Target, bacterial redox-active disulfide protein 2: MEIKILGSGCKNCVNLAANAKEALDNLGVNGEIIKVTDFKEIASYGVMRTPGLVVDGKVVSSGKVLTAKEIAEIIKK

Starting antibody Fv, heavy and light variable domains: VH: EVQLQQSGTVLARPGTSVKMSCKASGYTFTDYFIHWVKQRPGQGLEWIGSIVPLNGNTNYKQKFKGKAKLTAVTSASTAYMEVNSLTNEDSAVYYCTRGRFNGPLDYWGQGTLVTVSA VL: DIQMTQTTSSLSASLGDRVTIGCRASQDIDDELNWYQQKPDGAVRLLIYYASKLQSGVPSRFSGSGSGTHFSLTISNLEQEDIGTYFCHQTYDTSRTFGSGTKLEIK

Predicted complex (target, then binder):
Amino acid sequence: MEIKILGSGCKNCVNLAANAKEALDNLGVNGEIIKVTDFKEIASYGVMRTPGLVVDGKVVSSGKVLTAKEIAEIIKK
Amino acid sequence: EVQLQQSGTVLARPGTSVKMSCKASGYTFTDYFIHWVKQRPGQGLEWIGSIVPLNGNTNYKQKFKGKAKLTAVTSASTAYMEVNSLTNEDSAVYYCTRGRFNGPLDYWGQGTLVTVSA
Amino acid sequence: DIQMTQTTSSLSASLGDRVTIGCRASQDIDDELNWYQQKPDGAVRLLIYYASKLQSGVPSRFSGSGSGTHFSLTISNLEQEDIGTYFCHQTYDTSRTFGSGTKLEIK
């Protein structure tokens, strides 16, 4: 599975990426975490706040740092 | 030099609409959002909403949904705000300003004064 | 909405003074707090972003501090051009709320 973190590498973006990695590890799911830092690419997802979380091409949150538990619940669906 | 040049003062009657402009220069227009901010006489600043000129996406404070309409014409590097169904509560200075995502509003237009009177 | 409180609505000070303006958020907003100056003619400029970062072109006598819920803007060595109203502004959530402003006058 593919997870994208939308944002310019800010503290919250780093935290969200770490939480996503923890969620994958806890579920035993193989996945790639991709950091998207380009303004136009981030905006193309339709988000207006960062960090954004994209799971398999779908924006699942923006402007929040989801916990690993919250991300794991989204991935299990 | 980054500049946001706003359209001039408007005198309007209640129940009509006003459309004001914000022309950007000195930067790539599609690299930033344009935000709009309201200030009633003698009062503080209130965020109205923002537009992403790159793709036309908008976001509004709840009280301004249906009241304000934000558009942008990228070929003219110009953002617009239309305020409909004008009342005395709409008499204010309206600023355009630029920013990105959660970032600050780093450059501001000079403001457009709208006066609504019977 | 996140409420931003500036308890001091106006302030008088003398040239050369050190002035501190406070701002309190109704919830933890981390460092997503900005400061703006509005001149008497209505012109607005950004001074400080992310609580403590100085905007390019703003004199270093302006500084910001704080995180969480309590923030301050400090102006050292007050100058005549510093007359105006100062607003804090949170960008932590979608309400993007401004404080009510603190008007600064020079005696």

The site combines helical target residues (K11, N12, F39, K40, I42, A43 and S44) with loop residues (G46 through T50, and G63). It offers greasy side chains, positive charges and exposed backbone. At the start, the heavy chain's CDR loops cover the stretch from target F39 to T50, while light CDR-L3 meets target R49.

Antibody residues are labelled heavy or light and numbered sequentially along each chain; residues with neither label belong to the target. Each trial edits the parent, meaning the best design so far. All structures and binding outcomes are computed predictions, and none has been tested by experiment.

## Trial 1

With heavy F101V in place, predicted binding is far weaker than for the parent. In the parent, this CDR-H3 ring lies against target F39, I42 and the run from V47 to T50. With valine, the antibody cannot be placed reliably on the target. Valine is also hydrophobic, but is probably too short to span this surface.

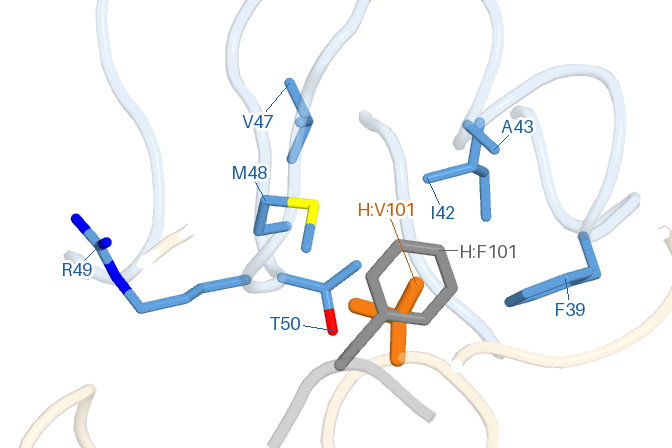
Heavy F101V near target F39, I42 and V47 to T50, with the old side chain gray, the new one orange and target residues blue. The close-ups each come from a single predicted structure, whose polar contacts are dashed; a bond that most other predictions lack is treated as absent in the text.

## Trial 2

Here heavy F33D, F101I and N102D are examined. Predicted binding is greatly diminished, and no dependable binding arrangement emerges. In the parent, heavy F33 in CDR-H1 rests on target F39 and M48, while heavy N102 lies along R49 and hydrogen-bonds to the T50 backbone. Removing two rings and putting a charge beside greasy residues could each be costly, but the effects cannot be separated.

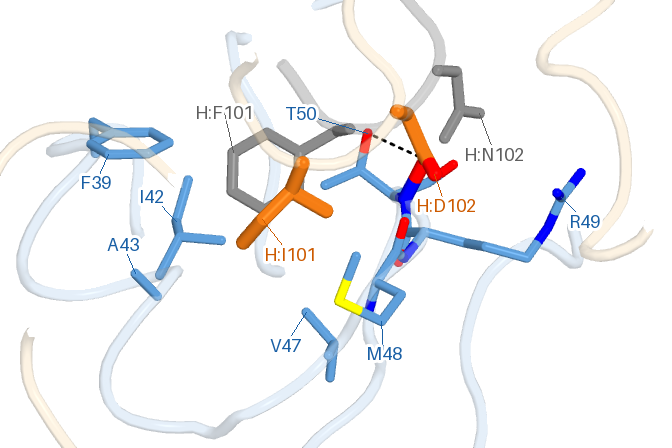
Heavy F101I and N102D with target F39, I42 and V47 to T50.

## Trial 3

When it comes to light D93S, modelled binding gets worse. This CDR-L3 aspartate hydrogen-bonds to target R49 through its backbone, whereas serine only grazes R49. Serine has the same backbone atoms, so the side chain may act indirectly, by shaping the loop or attracting the arginine's positive charge.

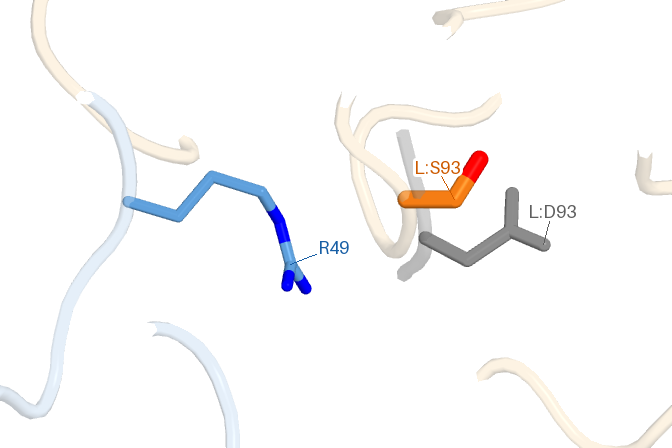
Light D93S beside target R49.

## Trial 4

The heavy D31S, N57L and T58F variant's predicted affinity rises above the parent's. In CDR-H2, heavy L57 settles against target G46 and M48, which the asparagine only brushed. Heavy positions 31 and 58 stay at the fringe, and light E32 gains a hydrogen bond to target N12. Leucine against methionine is a plausible source of the gain, though it is not tested alone. All three edits are carried forward.

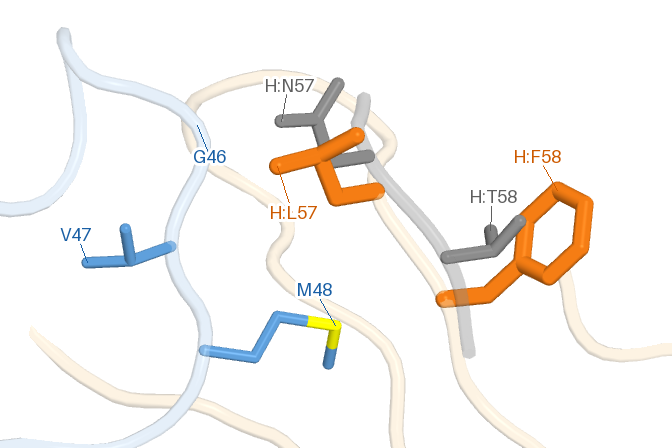
Heavy N57L and T58F near target G46, V47 and M48.

## Trial 5

With heavy T30Q, V52M and L54W in place, binding is predicted to be much weaker than for the parent. Heavy Q30 remains peripheral. In CDR-H2, heavy W54 extends the leucine's contact with target K40 to A43 and S44. However, heavy M52 lies on F39 where valine lay on M48, and heavy N59 also leaves M48. Uncovering this methionine may outweigh the added contact.

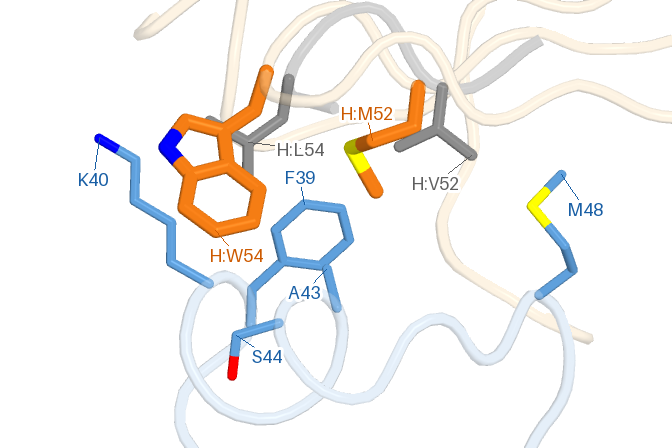
Heavy L54W and V52M with target F39, K40, A43, S44 and M48.

## Trial 6

Here heavy L54W is examined alone. Modelled binding is diminished, though less than in trial 5. Tryptophan again covers target K40, A43 and S44. Heavy T30 gains a hydrogen bond to K40 and light D93 regains its backbone bond to R49, while heavy F101 loses V47. These contacts do not clearly explain the decline: touching more of the target need not mean fitting it better.

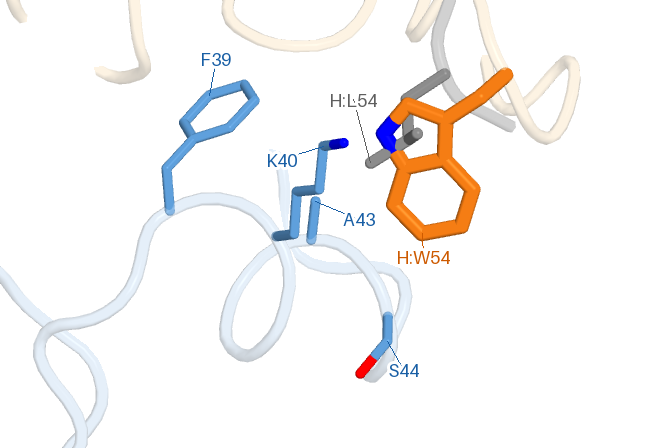
Heavy L54W beside target K40, A43 and S44.

## Trial 7

Now, with heavy S31R, L57G and R100K, predicted binding gets worse. Heavy R31 forms a salt bridge with target D38, but also presses against the like-charged K40. Glycine gives up the leucine's packing on G46 and M48, while heavy K100 keeps the arginine's contact with F39. Repulsion and lost packing may together cost more than the salt bridge returns.

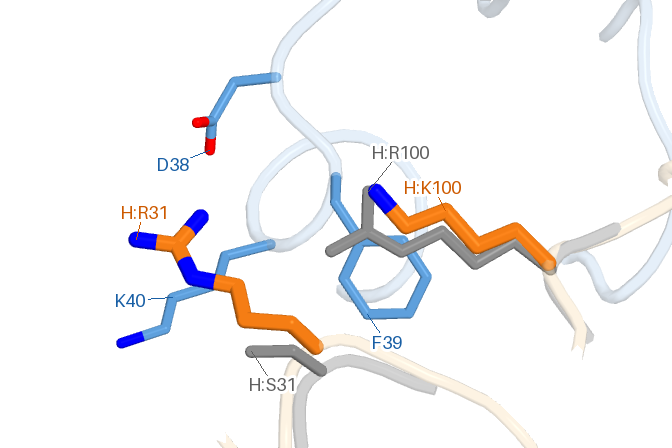
Heavy S31R and R100K near target D38, F39 and K40.

## Trial 8

The heavy N55S, N59Y and R100F variant's affinity is expected to sink far below the parent's. Serine loses the hydrogen bond from heavy N55 to the target A43 backbone. Heavy Y59 stays on M48, and heavy F100 touches S8 as well as F39. Elsewhere, some contacts form, but heavy L57 leaves M48 and light D30 loses its salt bridge with K11. Such scattered changes suggest a shifted fit, with no single edit clearly responsible.

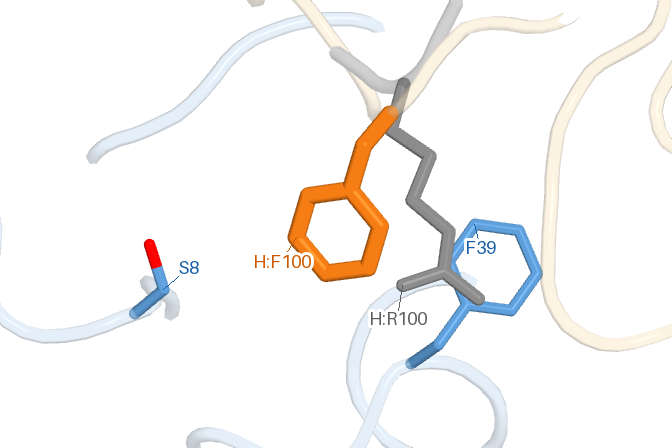
Heavy R100F with target S8 and F39.

## Trial 9

With heavy N102H in place, computed binding is far weaker than for the parent. Histidine keeps the hydrogen bond to the target T50 backbone but no longer lies against R49, and heavy F101 now touches A43. Preserving the bond is thus not enough. The compact asparagine probably fits along this target loop in a way that the bulkier ring cannot.

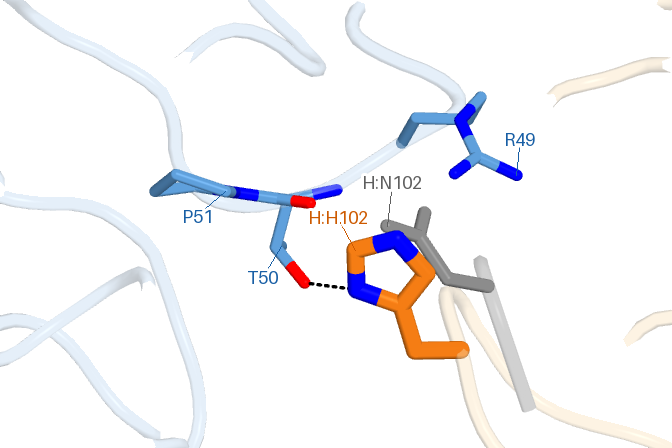
Heavy N102H beside target R49, T50 and P51.

## Trial 10

Here heavy S31K, F33L and L57S are examined. Predicted binding is sharply diminished. Heavy K31 lies against target K40, bringing two lysines together. Heavy L33 keeps F39 but loses M48, and heavy S57 scarcely reaches M48, although heavy F101 and light D93 pick up contacts. As in trial 7, a positive residue at heavy 31 accompanies a small one at heavy 57, and either may be harmful.

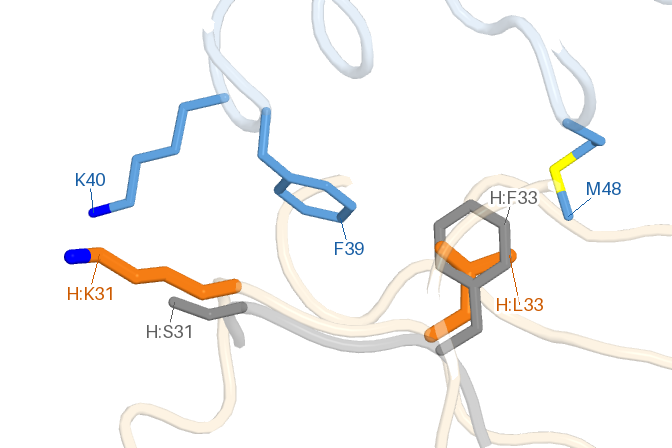
Heavy F33L and S31K near target F39, K40 and M48.

## Trial 11

When it comes to heavy F58T, F101Y and N102R, modelled binding gets much worse, and the complex has no trustworthy structure. Heavy F58 only skims target M48, so the CDR-H3 edits are the likelier causes. Tyrosine adds a hydroxyl to a ring that sits on largely hydrophobic surface, and arginine brings bulk and positive charge beside target R49.

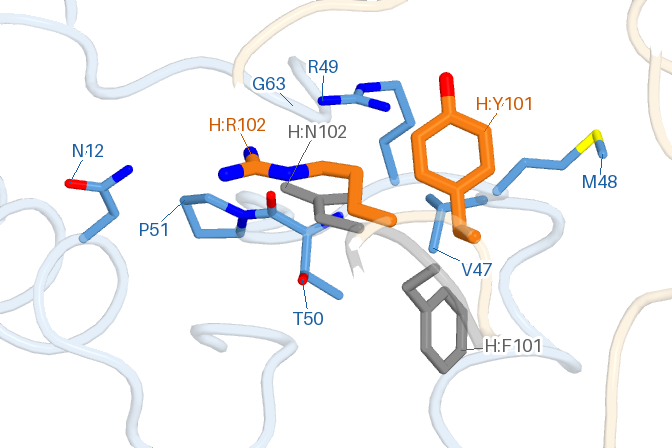
Heavy F101Y and N102R, laid onto the parent's pose, with target N12, V47 to P51 and G63.

## Trial 12

The heavy F33S, heavy R100I and light D30E variant's predicted affinity falls well below the parent's. Heavy S33 loses the ring's hold on target F39 and M48, though heavy I100 still meets F39. In CDR-L1, light E30 hydrogen-bonds to N12 in place of the aspartate's salt bridge with K11, so keeping a charge does not guarantee keeping its partner. Heavy V52 also moves from M48 to F39, and heavy F101 loses V47. Both the hydrophobic and the charged losses may contribute.

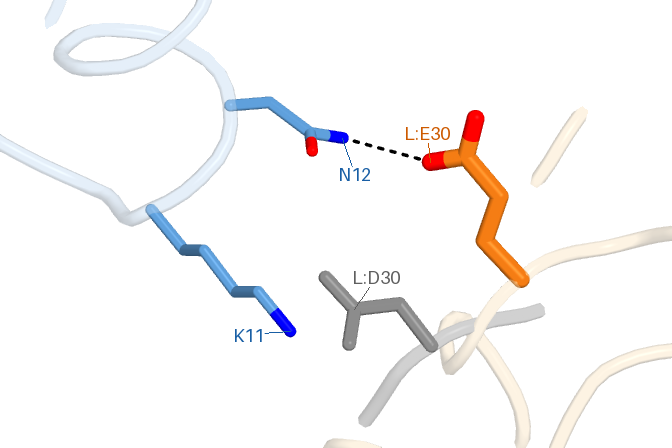
Light D30E beside target K11 and N12.

## Trial 13

With heavy S31E, F33L and L54W in place, predicted binding is stronger than for the parent. Heavy L33 keeps target F39 while releasing M48, and heavy W54 spreads across K40, A43 and S44. Heavy V52 adds F39 to its M48 contact, heavy T30 hydrogen-bonds to K40, and heavy F101 loses V47. Heavy E31 makes only glancing contact, but its charge complements K40.

Heavy L54W is unfavorable alone, and heavy F33L belongs to an unfavorable set in trial 10, so context matters. Perhaps the smaller leucine lets the loops accommodate tryptophan, or glutamate supplies a helpful attraction. All three edits are carried forward.

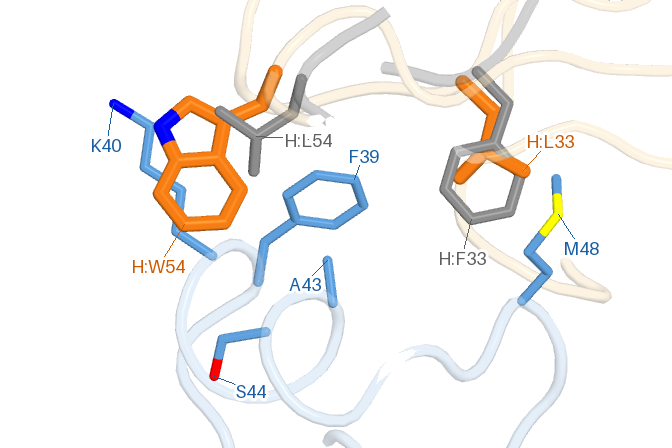
Heavy L54W and F33L with target F39, K40, A43, S44 and M48.

## Trial 14

Here heavy N55F, heavy N102S and light Y92I are examined. Predicted binding is severely diminished, with no credible placement on the target. In the parent, heavy N55 hydrogen-bonds to target A43, heavy N102 to T50, and the light Y92 backbone to R49. Phenylalanine cannot replace the amide's bond, serine may fall short, and isoleucine may reshape CDR-L3. Their separate costs are unknown.

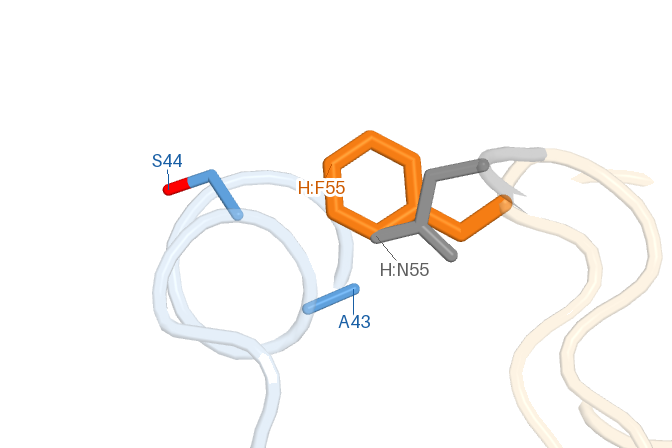
Heavy N55F beside target A43 and S44.

## Trial 15

Now, with heavy G99S, modelled binding gets better. Neither glycine nor serine makes lasting contact with the target from this CDR-H3 position, but heavy E31 now rests against target F39. The benefit is presumably indirect: serine allows fewer backbone conformations than glycine and may steady the loop bearing heavy F101 and N102. The edit is carried forward.

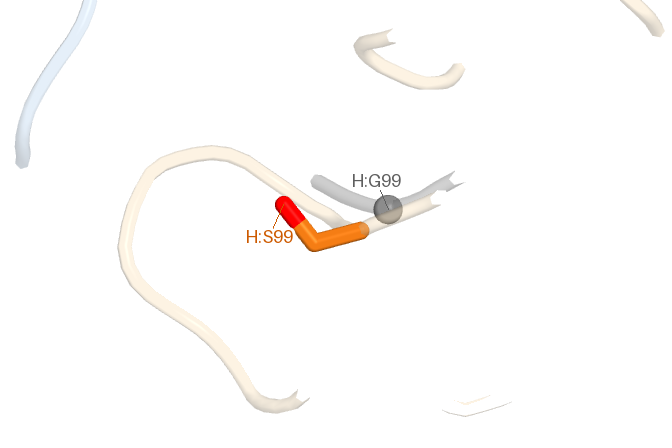
Heavy G99S, with no target residue close enough to be drawn.

## Trial 16

The heavy V52D, heavy F101K and light T94H variant's affinity is expected to drop far below the parent's, and its position on the target is unresolved. Light T94 is marginal, just brushing target R49, but heavy V52 and F101 both contact F39 and M48. Burying charged groups against these residues would mean stripping away their water, a likely penalty.

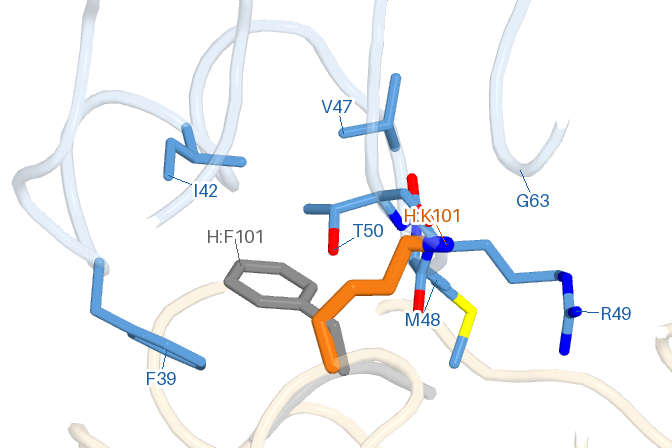
Heavy F101K, laid onto the parent's pose, with target F39, I42, V47 to T50 and G63.

## Trial 17

With heavy F58Y in place, predicted binding is about the same as for the parent. Either ring only skims target M48, so the added hydroxyl probably has little to gain or disturb. The parent keeps its phenylalanine.

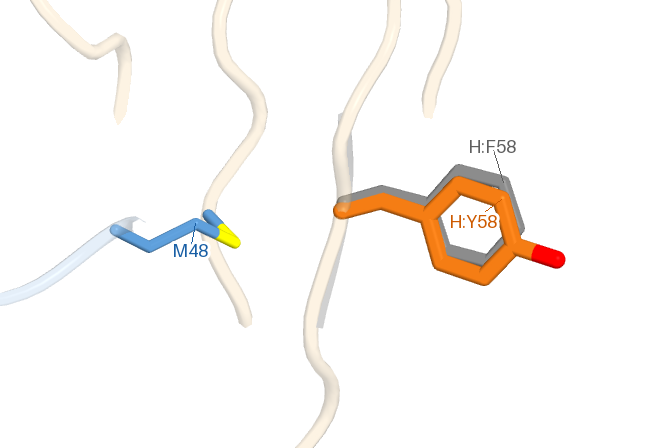
Heavy F58Y near target M48.

## Trial 18

Here light R96W is examined. Modelled binding is essentially unaffected. The edit removes a CDR-L3 positive charge close to target R49, and light T94 moves against R49, but the tryptophan itself hardly reaches it. The apparent repulsion may cost little, or its relief may be offset elsewhere. The parent keeps its arginine.

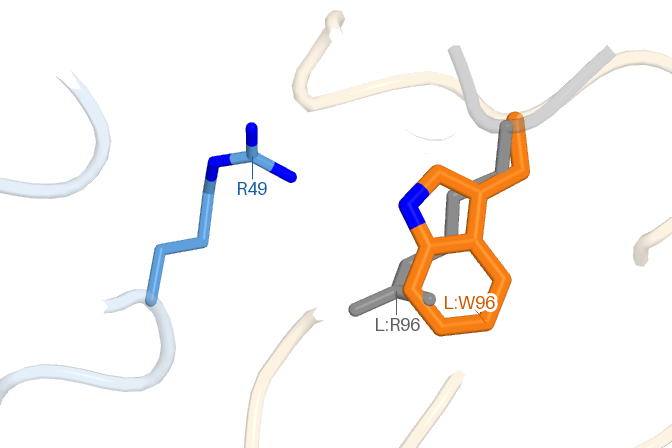
Light R96W beside target R49.

## What the target wants

The best design overall comes from trial 15: VH: EVQLQQSGTVLARPGTSVKMSCKASGYTFTEYLIHWVKQRPGQGLEWIGSIVPWNGLFNYKQKFKGKAKLTAVTSASTAYMEVNSLTNEDSAVYYCTRSRFNGPLDYWGQGTLVTVSA VL: DIQMTQTTSSLSASLGDRVTIGCRASQDIDDELNWYQQKPDGAVRLLIYYASKLQSGVPSRFSGSGSGTHFSLTISNLEQEDIGTYFCHQTYDTSRTFGSGTKLEIK

It differs from the start by heavy D31E, F33L, L54W, N57L, T58F and G99S. Its predicted binding is far stronger, and its interface is modelled with confidence.

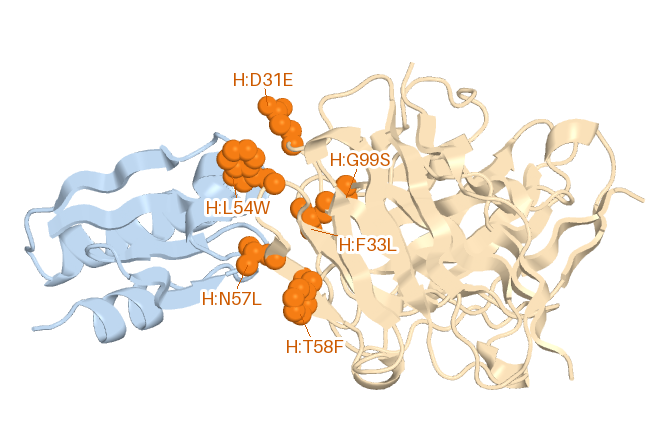
The final complex, with the target pale blue, the binder pale orange and side chains that differ from the start as orange spheres.

The predictions favor hydrophobic cover over target F39 and M48. Phenylalanine at heavy 101 is central, supported by leucine at heavy 33 and 57 and valine at heavy 52, with heavy N59 and R100 also in contact. Around this patch, they favor asparagines at heavy 55 and 102 for hydrogen bonds to target A43 and T50, and the backbone of light 91 to 93 against R49, with aspartate at light 93.

At the edge, the favored design sets acidic light D30 and D31 against target K11, light E32 against N12, and heavy T30 and E31 near K40. Tryptophan at heavy 54 is favored only together with the edits at heavy 31 and 33, while serine at heavy 99 helps without touching the target. Heavy 58 and light 96 tolerate the aromatic replacements tried singly.

The clearest things to avoid are valine at heavy 101 and histidine at heavy 102. With less certainty, because the evidence comes from combined edits, the predictions also disfavor any other replacement tried at those two positions, charges on the hydrophobic patch, positive residues facing target K40, and small side chains at heavy 33 or 57.